# A nanobody against the ethyl tert-butyl ether degradation protein EthD

The surface this nanobody covers on EthD, a protein from Sphingomonadales, is a largely nonpolar helical stretch beside the edge of a strand, with charged residues at its margin. However plausible they seem, the structures and binding effects described here are all computed, not measured.

Target sequence: MAKLIVYYPRHEGHKFDRDYYKGTHMDVVNDAWGPHGLTGADVSWPYDDSQPFACLVALNFGSQDEIDAALGSPGTPGVLADVARFTDIEPAIYRTA

Starting nanobody: QVQLVESGGSLVQPGGSLRLSCAASGRTSDILFTGWFRQAPGKEREFVAAINRSGDETNYADSAKGRFTLSRDNTKNTVYLQMNSLKPDDTAVYYCAAVALTSRGFREILVLYWGQGTQVTVSS

The two are predicted to dock like this:
């Protein structure tokens, strides 16, 4: 089991559409990365406005090889193109063992 | 930084063919894959096709399957889109896009780069 953590460091005046993220964006992600072993997504919202990220999601995969395949897959441009629909924050990644 | 330059857009008759090119420069080692999107007047930008860095995995939108072919020239950092059997519905600005993984401080950021676009017009 491996997780790809995607997080969105907030900046002054940022925008983040939570409803779009949970709905449409997660559909785009599942369509793109489901074929590469994505089995679930655990979205976390900041407890309050003092937290450093506007959003953090843990994307569950079966292995690090599947994460590599997903990030390098032809579907990933569509995932990244969709980011502008809900936020102006560039997504950062963190990989867990 | 990655720079993408498209070329090859033109006016063609229905049934014709065109070959688009996307040349990448700069920190090309950061690129995970390269692809094409298009945007017709009054429509949203839509995915057309993409190829990963090694060239062994490709993906085509349904509207492109069977008519469009991606290829890669490893010596020139260039991706080609061969478009055959063109229809008026293929009229659009075609944009090259590249997904890269780049470092900013202690963070790894996924970044999407776009070219300037090249106009393809299919008209009798």

Numbering is sequential along each chain, without an antibody numbering scheme. Mutations are always in the binder, and each step is compared with the working design, the best one so far.

## CDR3 and CDR2 along the helical stretch and its margins

Step 1. Computed for L112F: much weaker binding to the target. The binder's L112, in CDR3, rests against the target's helical L80 and A81, whereas the phenylalanine variant has no reliable bound model. A rigid ring may be too bulky for this spot.

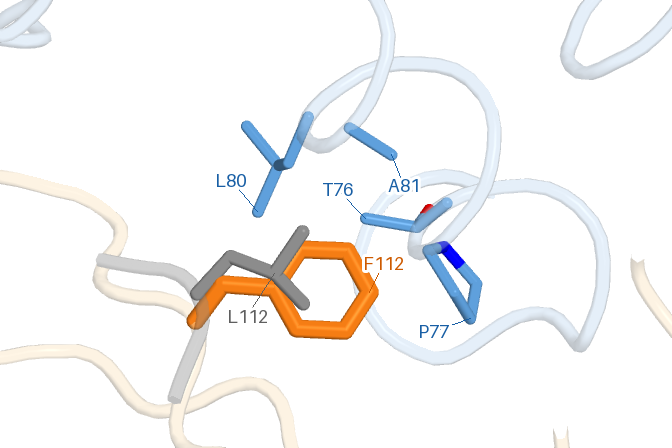
L112F beside the target's T76, P77, L80 and A81, with the old side chain gray, the new one orange and target residues blue. These views use one predicted model apiece and draw its polar contacts as dashes; a bond that most other predictions lack is treated as absent in the text.

Step 2. On this prediction, E57H+V99Y would make binding far weaker. E57 in CDR2 touches the target's P74, and V99 in CDR3 nestles against its T76, P77 and L80. The variant cannot be placed with confidence. Tyrosine could crowd the helix, but the two mutations cannot be judged separately.

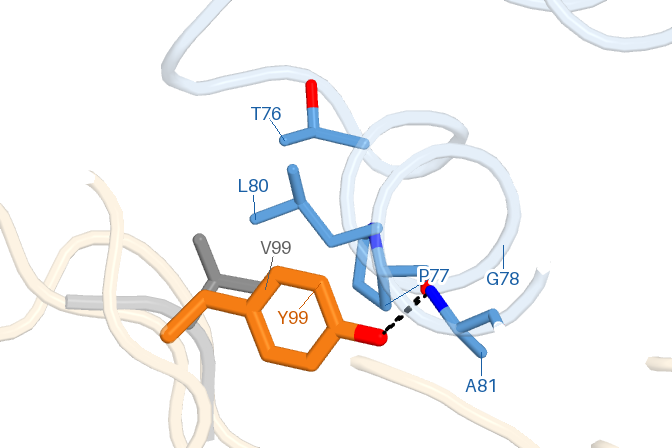
V99Y with the target's T76, P77, G78, L80 and A81.

Step 3. Here L101F lowers predicted binding sharply. L101 in CDR3 touches the target's I93, and phenylalanine adds L71. The binder's E108 also gains contact with I93, but its L110 loses both that contact and a backbone hydrogen bond to the target's P91. The ring seems to gain surface by dislodging a neighbor.

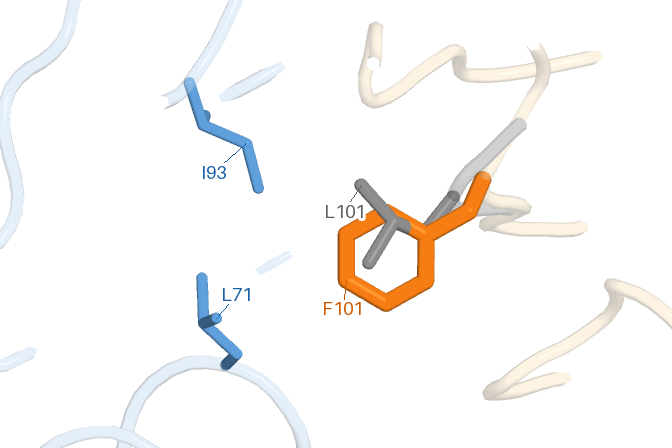
L101F with the target's L71 and I93.

Step 4. Computed for R104P: a large loss of binding. R104 in CDR3 forms a salt bridge with the target's E90, while proline makes no lasting contact, and the binder's V99 slips off the target's T76. Both the missing charge and proline's constraint on the backbone could contribute.

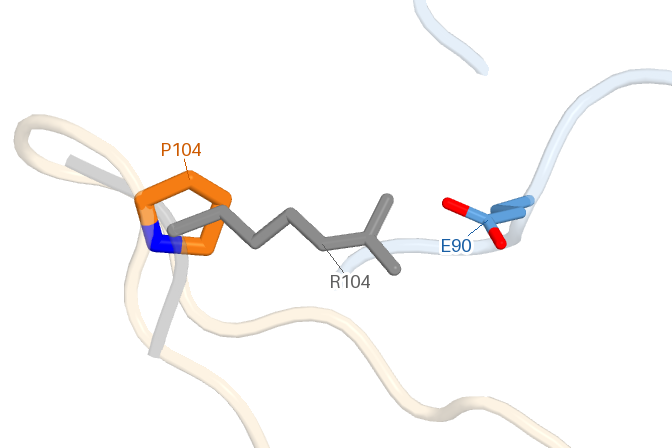
R104P with the target's E90.

Step 5. On this prediction, V99D would make binding weaker. Aspartate keeps valine's contacts with the target's P77 and L80 but loses T76, while the binder's E108 picks up the target's I93. A carboxylate probably gives up water here without finding a compensating partner.

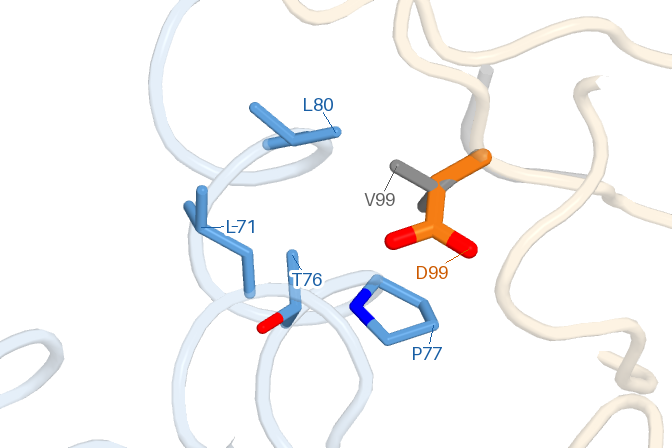
V99D with the target's L71, T76, P77 and L80.

Step 6. Here R107S+L110V lowers predicted binding greatly. In CDR3, R107 lies against the target's Y7 and P9, while L110 touches its L80 and I93 and bonds to the P91 backbone. No dependable complex emerges for the variant. Both side chains become shorter, so either may fail to reach its partners.

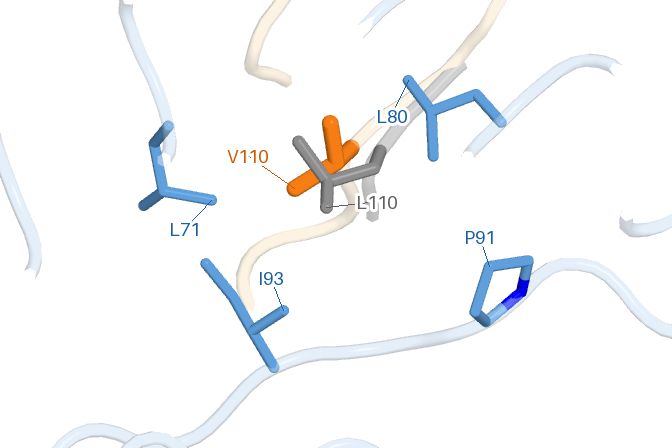
L110V with the target's L71, L80, P91 and I93.

Step 7. Computed for L112Q: much weaker binding. Leucine's fit against the target's L80 and A81 gives way to an uncertain placement of the binder. Glutamine is similar in size but polar. Together with step 1, this suggests that both shape and nonpolar character matter here.

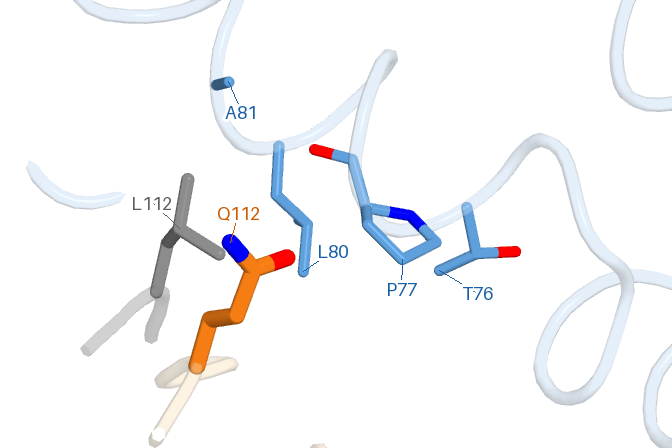
L112Q with the target's T76, P77, L80 and A81.

## CDR3 at the strand edge, with nearby CDR positions

Step 8. On this prediction, T34H+V111L would make binding far stronger. Position 34 in CDR1 has no steady target contact before or after. In CDR3, V111 only grazes the target's L80 and E90, whereas the longer leucine settles against E90, presumably along its methylene groups. That may help, although histidine could also act indirectly. Both mutations enter the working design.

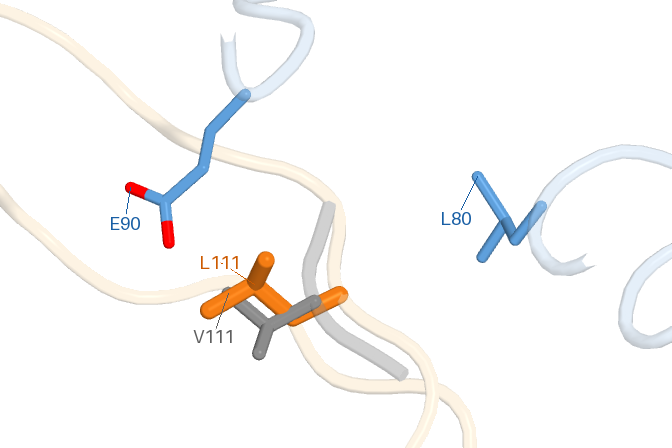
V111L with the target's L80 and E90.

Step 9. Here R104K+L110Y lowers predicted binding markedly. Lysine retains the salt bridge to the target's E90, and tyrosine keeps leucine's contacts while adding the target's L71. Elsewhere the binder's F33, F37 and E44 gain contacts, but its L32, F47 and V99 lose their hold on the target's L71, P74 and T76, respectively. The larger ring may shift the binder, though lysine could share the blame.

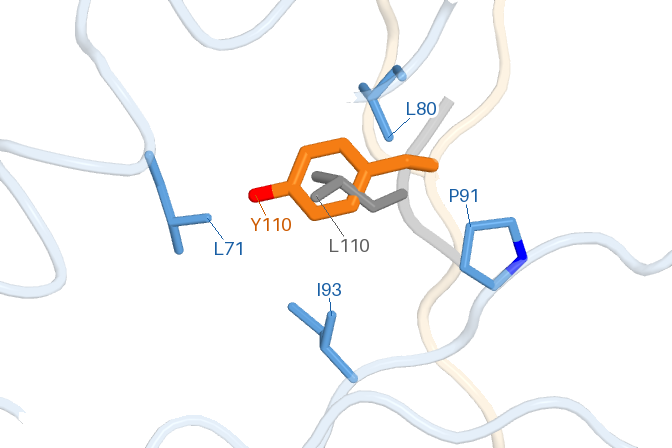
L110Y with the target's L71, L80, P91 and I93.

Step 10. Computed for D56S+E108I: essentially unaltered binding. Position 56 in CDR2 stays out of steady contact. Isoleucine at CDR3 position 108 preserves glutamate's backbone hydrogen bond with the target's I93 and also leans on that residue, but the binder's L110 lets go of it. The trade appears even, and the working design stays unchanged.

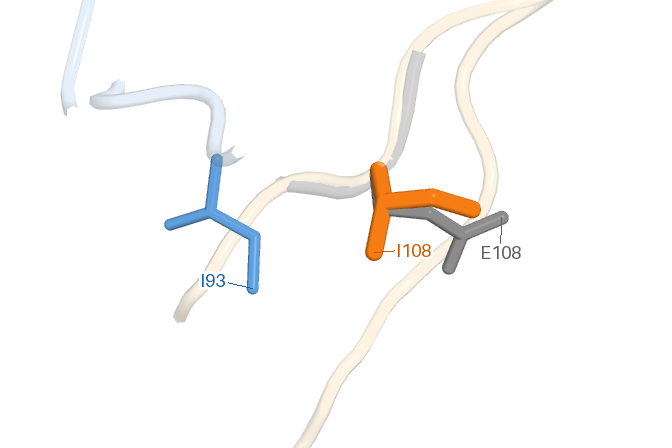
E108I with the target's I93.

Step 11. On this prediction, V99D+L112E would make binding much weaker. V99 and L112 together cover the target's T76, P77, L80 and A81, and the variant has no trustworthy bound arrangement. Placing acids on this mostly nonpolar face is probably costly, in keeping with steps 5 and 7.

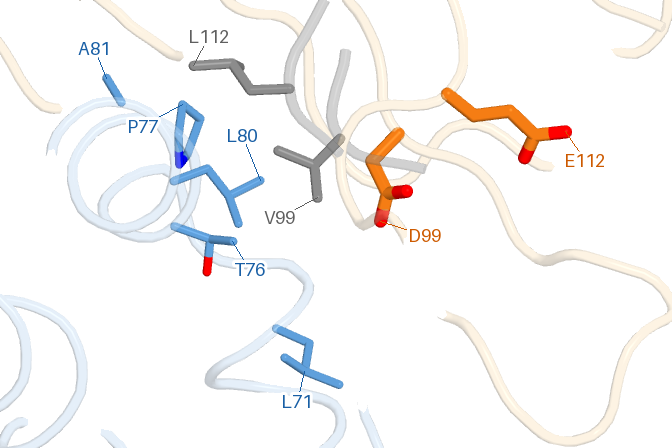
V99D+L112E with the target's L71, T76, P77, L80 and A81.

Step 12. Here I109F+L111F keeps predicted binding about steady. In CDR3, F109 retains isoleucine's contacts with the target's E90, P91 and A92 and extends to P9, while F111 touches E90 as leucine does. These positions seem to have room for rings, but the pair brings no clear benefit and is not kept.

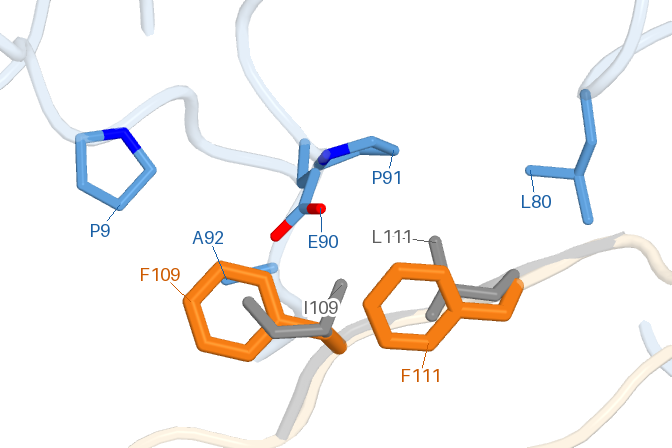
I109F+L111F with the target's P9, L80, E90, P91 and A92.

## CDR1 and CDR3 on either side of the site

Step 13. Computed for F33H+R107S: far weaker binding. F33 in CDR1 covers the target's G72, S73, P74 and P77. Histidine trades P74 for T76 and hydrogen-bonds to the backbone of L71 and S73. S107 bonds to the target's Y7 but lacks arginine's packing against Y7 and P9.

The binder's F37, E44 and A50 gain contacts, while its L32, F47 and I109 lose some. New hydrogen bonds need not pay for lost packing, perhaps because they replace bonds to water, and neither mutation can be singled out.

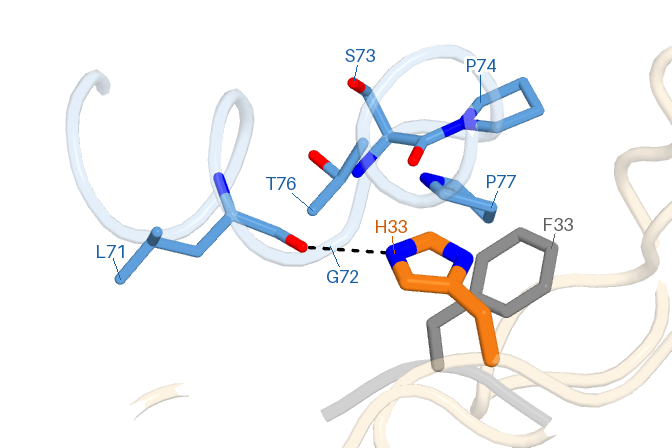
F33H with the target's L71, G72, S73, P74, T76 and P77.

Step 14. On this prediction, L101T+L112F would make binding far weaker. The original leucines touch the target's I93 and its P77, L80 and A81, respectively, but the variant's position is unresolved. L112F is already unfavorable alone in step 1, so little can be learned about threonine.

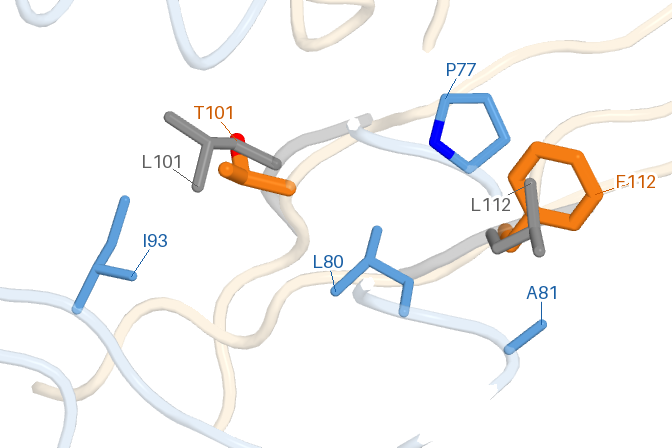
L101T+L112F with the target's P77, L80, A81 and I93.

Step 15. Here L101W+R107Q lowers predicted binding steeply. L101 meets the target's I93 and R107 its Y7 and P9, while the variant yields no credible complex. Tryptophan may crowd the loop, as phenylalanine seems to in step 3, and glutamine lacks arginine's reach. Either could be responsible.

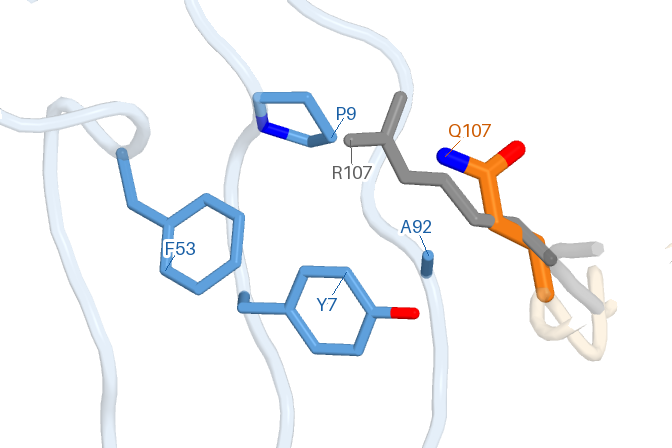
R107Q with the target's Y7, P9, F53 and A92.

## Around the target's S73, P74 and P77

Step 16. Computed for F33S: tighter binding. Where phenylalanine covers the target's G72, S73, P74 and P77, serine merely brushes G72, S73 and P77. The binder's F47 leaves the target's P74 and its A50 takes over, while framework F37 reaches the target's A81 and E44 forms a salt bridge with R85.

Removing the ring may let the binder seat better. Step 13 shares the F37 and E44 gains, however, so these alone do not explain the result. F33S joins the working design.

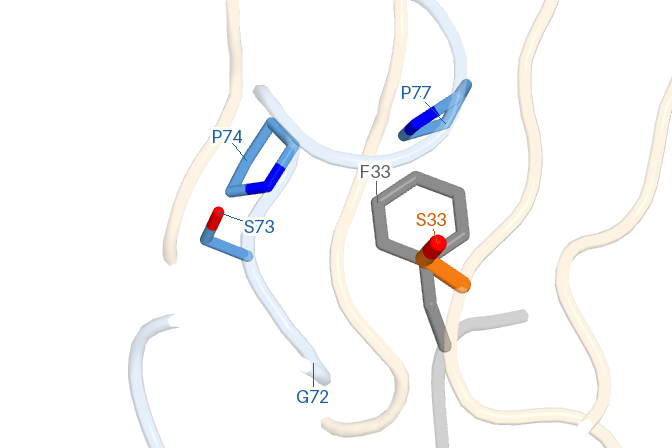
F33S with the target's G72, S73, P74 and P77.

Step 17. On this prediction, V99P+I109Y would make binding stronger. Proline keeps valine's contacts with the target's T76, P77 and L80, and tyrosine keeps isoleucine's with E90 and A92. The binder's S33 gains a hydrogen bond to the target's S73 backbone, and E108 takes over from L101 against the target's I93. Compact, nonpolar proline may stiffen CDR3 usefully, but its share cannot be separated from tyrosine's. Both are carried forward.

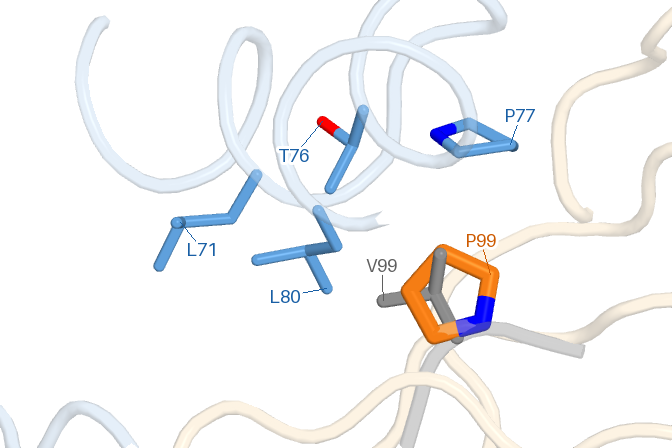
V99P with the target's L71, T76, P77 and L80.

Step 18. Here A50T+R53E lowers predicted binding. In CDR2, threonine retains alanine's contacts with the target's P74 and P77 and adds a hydrogen bond to the P74 backbone. Position 53 only skims the target's G72 either way. The binder's E57 loses its hydrogen bond to the target's H36, possibly because added bulk or reversed charge moves the loop. The pair is dropped.

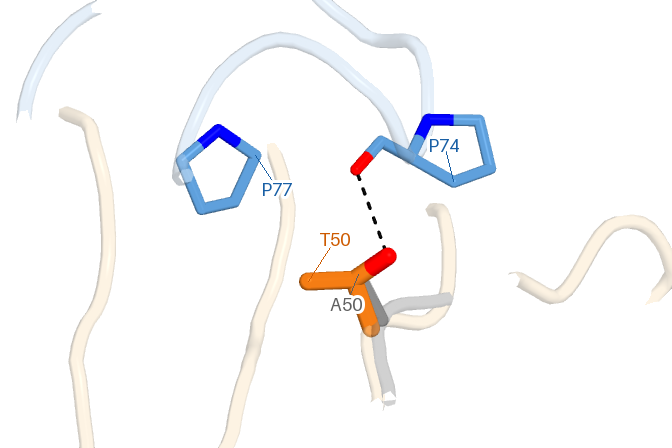
A50T with the target's P74 and P77.

## What this surface asks of a binder

The best design overall comes from step 17 and carries F33S+T34H+V99P+I109Y+V111L. Its modelled interface is confident, and it is predicted to bind far better than the starting nanobody.

Final nanobody: QVQLVESGGSLVQPGGSLRLSCAASGRTSDILSHGWFRQAPGKEREFVAAINRSGDETNYADSAKGRFTLSRDNTKNTVYLQMNSLKPDDTAVYYCAAPALTSRGFREYLLLYWGQGTQVTVSS

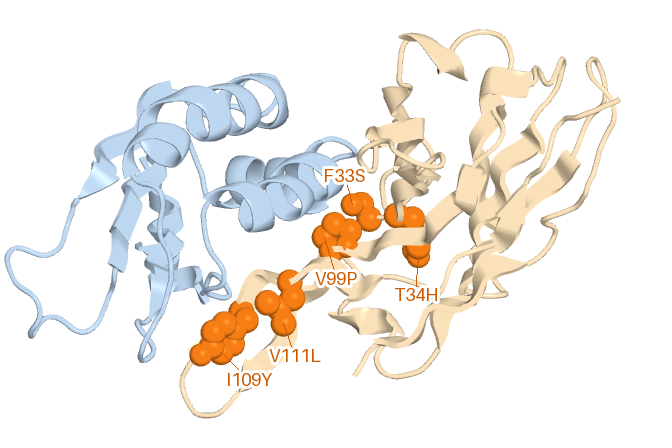
The whole final complex, with the target pale blue, the binder pale orange and side chains that differ from the start as orange spheres.

The predictions favor a close, nonpolar fit to the target's T76, P77, L80 and A81, with a compact residue at binder position 99 and leucine at 112. At the strand edge, they favor backbone hydrogen bonds from binder positions 108 and 110 to the target's I93 and P91, with leucine retained at 101 and 110. Positions 109 and 111 accept larger side chains, including rings, near the target's E90.

Around this core, the favored binder has R104 paired with the target's E90, E44 paired with R85, and R107 against Y7 and P9, although R107 is never changed alone. Near the target's S73 and P74, small residues are favored: serine at 33 and, less certainly, alanine at 50.

The predictions argue against rings at 101 or 112, an acid at 99, polar side chains at 112 and proline at 104. They also discourage keeping a mutation merely because it adds a contact, since it may displace others.